Biochemist: How does a nanobody grip a small helical surface where greasy side chains lie among polar and charged ones? The target is the carrier domain of the nonribosomal peptide synthetase ataP from Aspergillus terreus.

Target: MQINIRNEIARELNVPTTELDDSLSFTALGGHSLSALRLVSICKRIGLSLAVGELLHDIPIKDIISRSTGMY

Starting nanobody: QVQLVESGGGSVQAGGSLRLSCAASGTGYSLVIAGWFRQAPGKEREGVAALLVSKGAAYYADSVKGRFTVSLDNAKNTVYLQMNSLKPEDTALYYCAALAELTLPDGSRKIDLYWGQGTQVTVSA

Structural biologist: It must cover the hydrocarbon without stranding polar groups away from water. All structures and outcomes here are predicted, not measured. Numbering is sequential along each chain rather than by antibody convention, and each mutant is built on and compared with the baseline, the best design so far.

Biochemist: What does G35L+L113Y do?

Structural biologist: Computed binding goes down sharply, and the mutant cannot be placed reliably. In the baseline, G35 in CDR1 grazes target L37, while L113 in CDR3 lies against target V40, S41 and K44. Added bulk may cause crowding at either position.

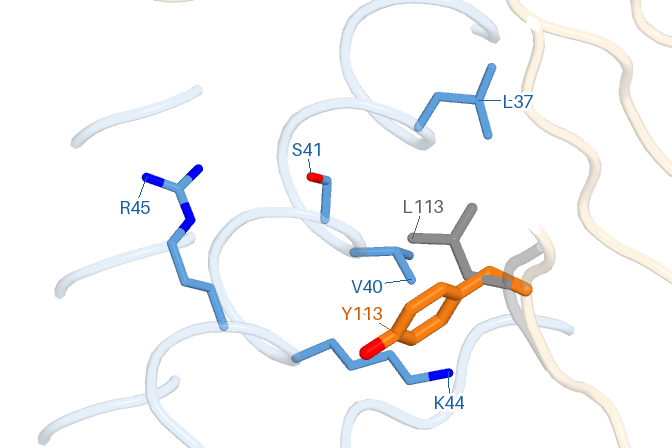
L113Y laid onto the earlier pose near target V40, S41 and K44, with the old side chain gray, the new one orange and target residues blue. Throughout, dashed lines are the polar contacts of just the one model drawn; the description keeps to bonds found in a majority of the models.

Biochemist: And L52N+Y59H, in CDR2?

Structural biologist: The modelled interface improves, making this the baseline. Binder L52 rests on target L56, whereas asparagine only skims it and S33. Histidine keeps the tyrosine's contact with target H32 but loses L34. These lighter contacts don't explain the gain.

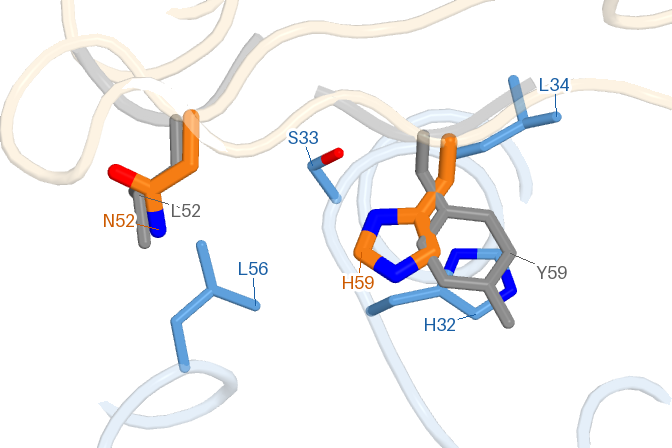
L52N+Y59H with target H32, S33, L34 and L56.

Biochemist: What about I33N, in CDR1?

Structural biologist: It is predicted to be damaging. Asparagine still meets target S33, L37 and L56, and adds a hydrogen bond to the S33 backbone. That bond probably fails to repay the cost of burying an amide beside leucines.

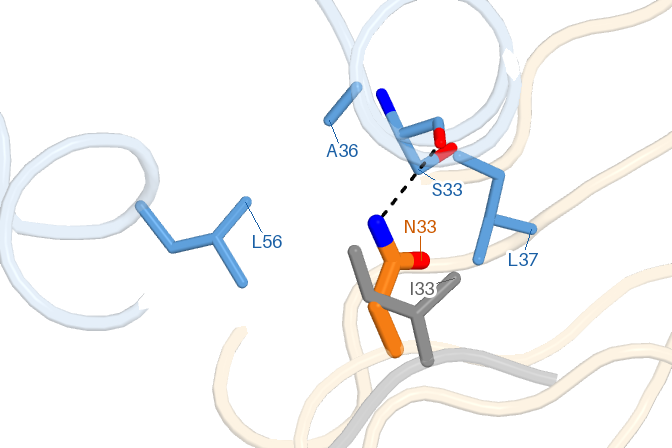
I33N with target S33, A36, L37 and L56.

Biochemist: And I33Y?

Structural biologist: Computed binding goes up, and Y33 joins the baseline. Tyrosine keeps the isoleucine's partners and also reaches target A36. Elsewhere, binder V32 and I111 gain target L56 and binder W115 gains target S41, though binder L99 leaves target V52. The ring seems to fill this patch more completely.

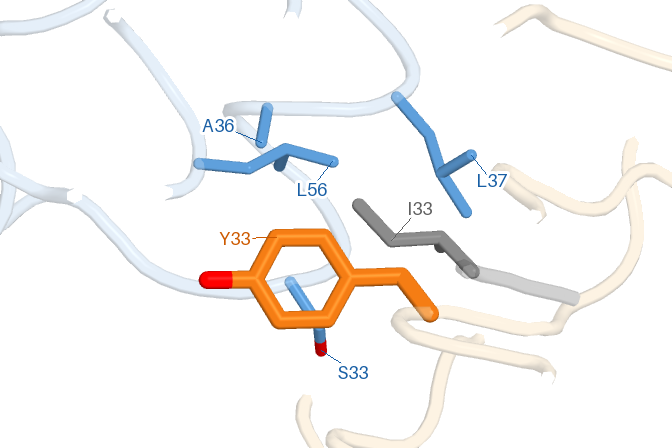
I33Y with target S33, A36, L37 and L56.

Biochemist: How does Y33T fare?

Structural biologist: The modelled interface deteriorates badly. Threonine loses target A36 and L56, and the contacts just gained by binder V32, I111 and W115 disappear. It is probably too short to span the patch.

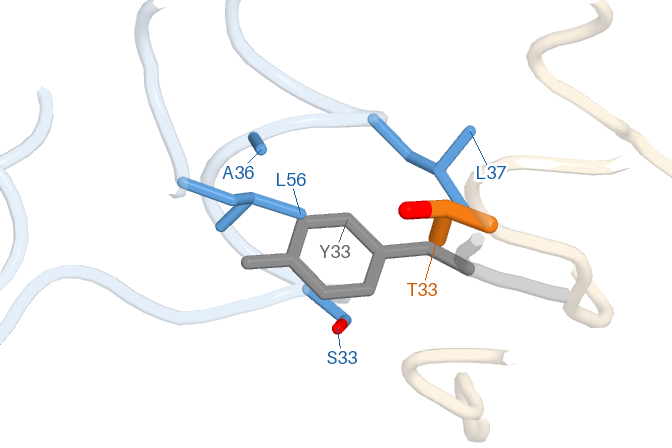
Y33T with target S33, A36, L37 and L56.

Biochemist: What happens with H59Q+D112W?

Structural biologist: Computed binding drops steeply. Glutamine still touches target H32, but tryptophan gives up D112's salt bridge to target K44 and finds no stable partner. Binder L113 loses K44 too. The missing charge pair is the likelier cause, although neither substitution is tested alone.

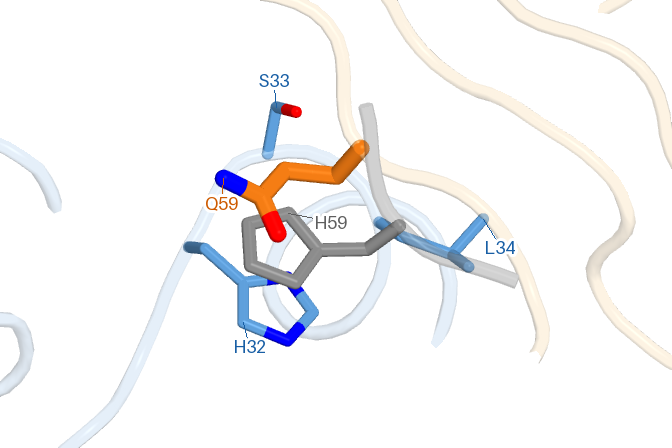
H59Q with target H32, S33 and L34.

Biochemist: And L113M?

Structural biologist: It is predicted to be tolerated, with no real change, so the baseline keeps leucine. Methionine holds target V40 and S41 and trades K44 for L37. A flexible hydrophobic chain of similar size apparently serves as well.

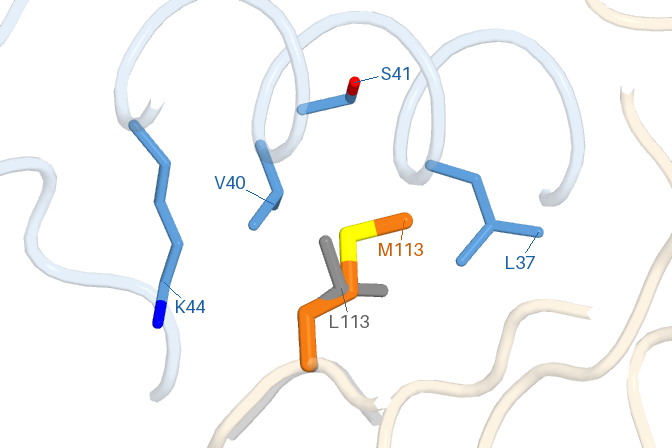
L113M with target L37, V40, S41 and K44.

Biochemist: What about A57P+I111Y?

Structural biologist: The pair is predicted to be advantageous, and both enter the baseline. In CDR3, tyrosine retains the isoleucine's contacts with target V52, G53 and L56 and adds H57. Proline, like alanine, only brushes target S33, but might stiffen CDR2. Either could be responsible.

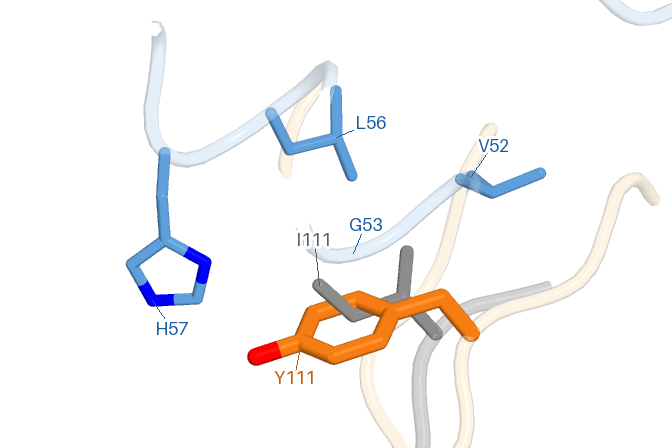
I111Y with target V52, G53, L56 and H57.

Biochemist: What does G35L do alone?

Structural biologist: Computed binding falls a long way, leaving no trustworthy placement. This substitution is therefore enough to disrupt the model without L113Y. Glycine, just within reach of target L37, probably sits where a large side chain has no room.

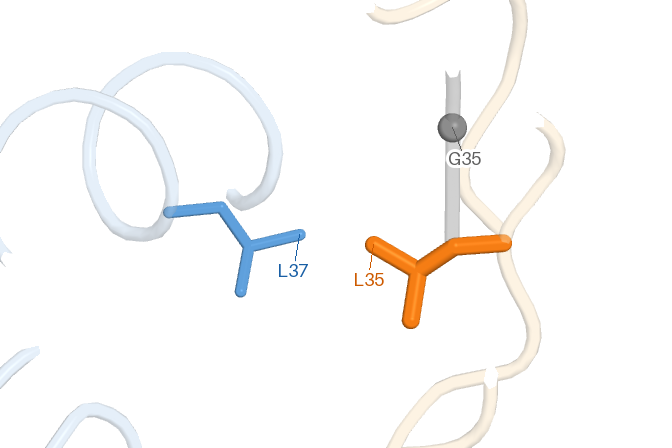
G35L with target L37.

Biochemist: And A50L, in CDR2?

Structural biologist: The modelled interface deteriorates severely. Alanine nestles against target S33 and L34, with a backbone hydrogen bond to S33. The mutant docks differently, its leucine meeting target L37 and V52 instead. The original close approach seems to need a small residue.

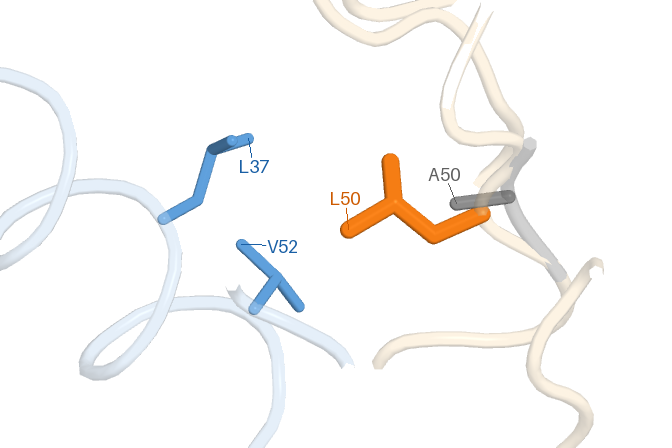
A50L with target L37 and V52, the old binder laid onto the new pose.

Biochemist: How about Y33Q?

Structural biologist: Computed binding goes down. Glutamine reaches target S33, L37 and L56 but misses A36. Binder V32, L99 and Y111 lose target L56, L37 and H57 respectively, though L99 regains target V52. Length alone apparently cannot replace a broad ring.

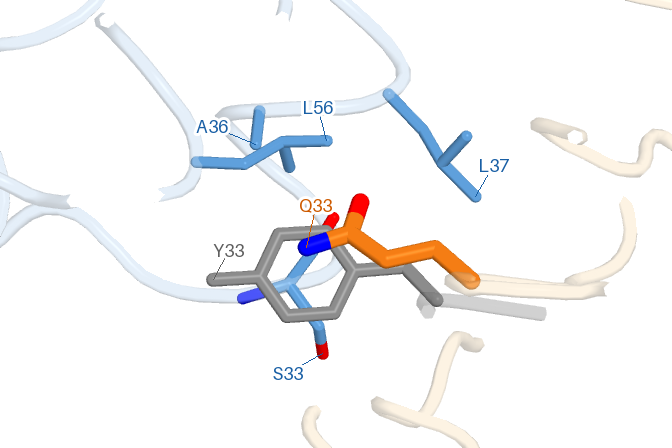
Y33Q with target S33, A36, L37 and L56.

Biochemist: And Y33H+P57R?

Structural biologist: Together they are predicted to be damaging. Histidine hydrogen-bonds to target S33 but loses A36 and L56, and a backbone bond to S33 passes from binder A50 to N52. Arginine, like proline, hardly engages the target. I suspect the smaller, more polar ring, but losing proline may also matter.

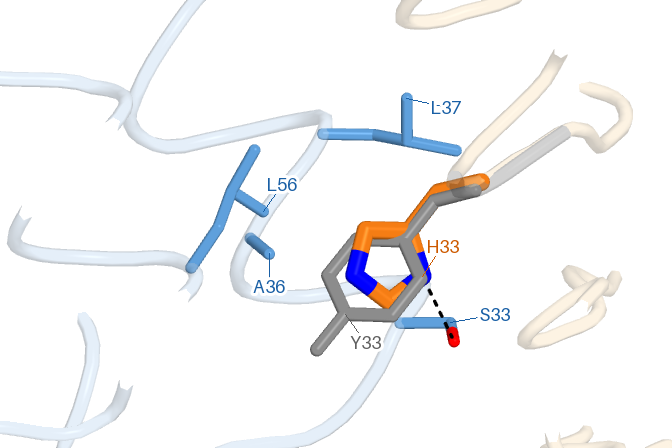
Y33H with target S33, A36, L37 and L56.

Biochemist: What comes of A98R+L113Y, in CDR3?

Structural biologist: Computed binding plunges, and no dependable complex emerges. In the baseline, A98 lightly touches target L37, and L113 covers target V40, S41 and K44. Both replacements add bulk, and arginine may bury a charge, but their effects cannot be separated.

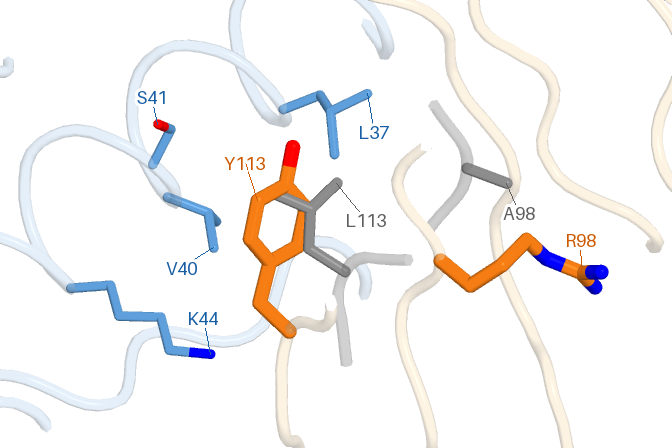
A98R+L113Y with target L37, V40, S41 and K44.

Biochemist: And Y111F?

Structural biologist: The modelled interface holds steady, and the baseline stays. Phenylalanine meets the same target residues, V52, G53, L56 and H57, suggesting that the tyrosine hydroxyl contributes little.

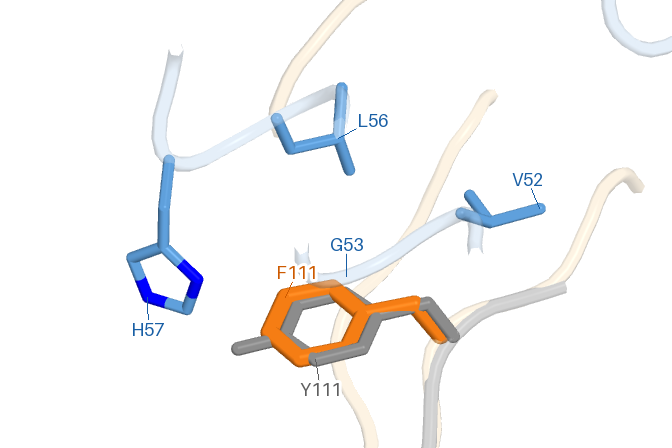
Y111F with target V52, G53, L56 and H57.

Biochemist: What about G35N+Y111L?

Structural biologist: That is predicted to be highly damaging, with the binding geometry left uncertain. Leucine replaces the ring lying across target V52, G53, L56 and H57, while asparagine adds a side chain near target L37. Given G35L, losing glycine is a plausible but unproven cause.

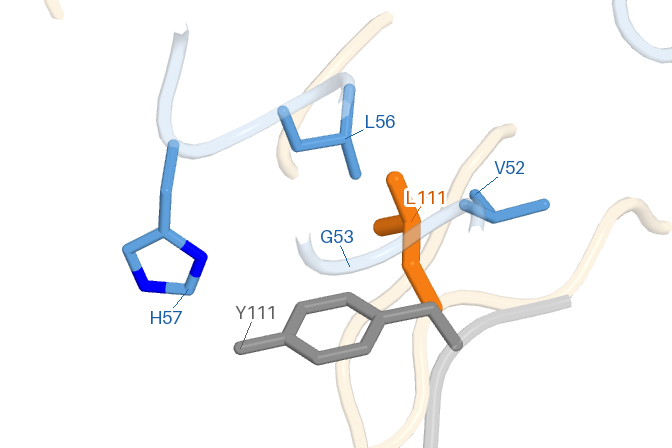
Y111L laid onto the earlier pose, with target V52, G53, L56 and H57.

Biochemist: How does Y111S fare?

Structural biologist: Computed binding goes up, and S111 enters the baseline. Of the ring's partners, serine keeps only target V52, while binder L99 gains target A36. The ring is evidently dispensable. Its removal may let CDR3 settle better, though the contacts alone don't establish why.

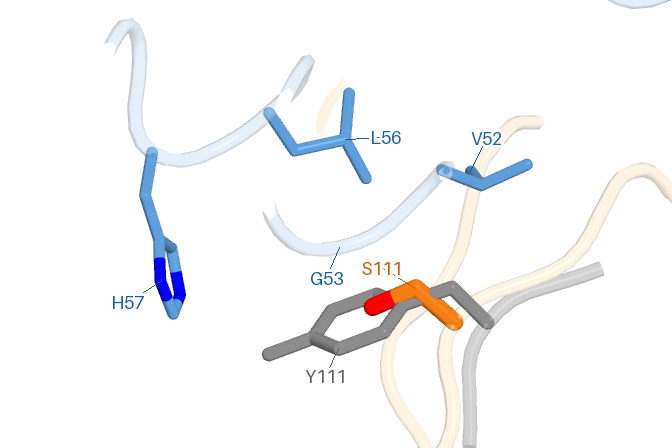
Y111S with target V52, G53, L56 and H57.

Biochemist: And L99F, in the same loop?

Structural biologist: The modelled interface deteriorates greatly. Leucine fits against target A36, L37, V40 and L56, whereas phenylalanine meets only V40 and V52. Binder Y33 shifts from target S33 to V52, and binder V32 and S111 lose their contacts. The rigid ring probably displaces its neighbours.

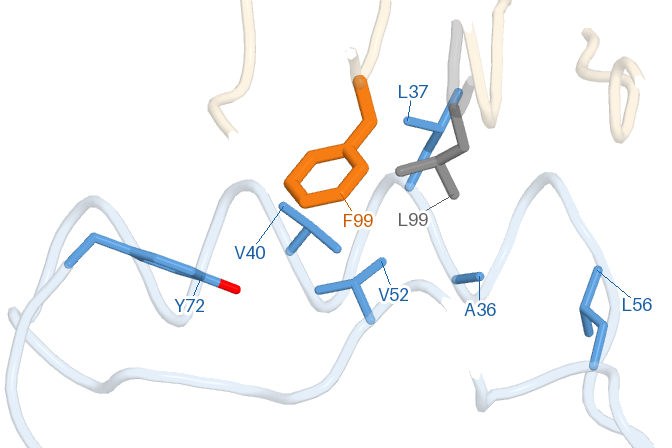
L99F with target A36, L37, V40, V52 and L56.

Biochemist: Which design is best overall?

Structural biologist: The one carrying I33Y+L52N+A57P+Y59H+I111S. Its computed binding is far above the start's, and its interface is confidently predicted.

Final nanobody: QVQLVESGGGSVQAGGSLRLSCAASGTGYSLVYAGWFRQAPGKEREGVAALNVSKGPAHYADSVKGRFTVSLDNAKNTVYLQMNSLKPEDTALYYCAALAELTLPDGSRKSDLYWGQGTQVTVSA

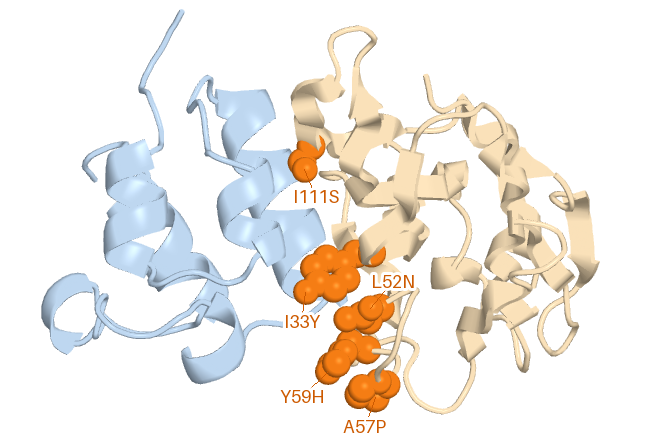
The final complex, target pale blue and binder pale orange, with side chains that differ from the start as orange spheres.

Biochemist: So what does this target want from a binder?

Structural biologist: The predictions favor closely fitted hydrophobic cover over target A36, L37, V40 and L56. Binder Y33 and L99 supply its centre, flanked by V32, framework F37 and leucine or methionine at 113. Around that, they favor a small residue at binder 50, whose backbone bonds to target S33, and probably D112 paired with target K44. Binder H59 meets target H32, and serine is preferred to tyrosine at binder 111.

They argue against shorter or more polar replacements for binder Y33, extra bulk at G35, A50 or L99, and, less certainly, tyrosine at 113 or loss of the salt bridge. An added hydrogen bond or a wider contact does not by itself raise predicted binding; the side chain also has to suit the space and its neighbours.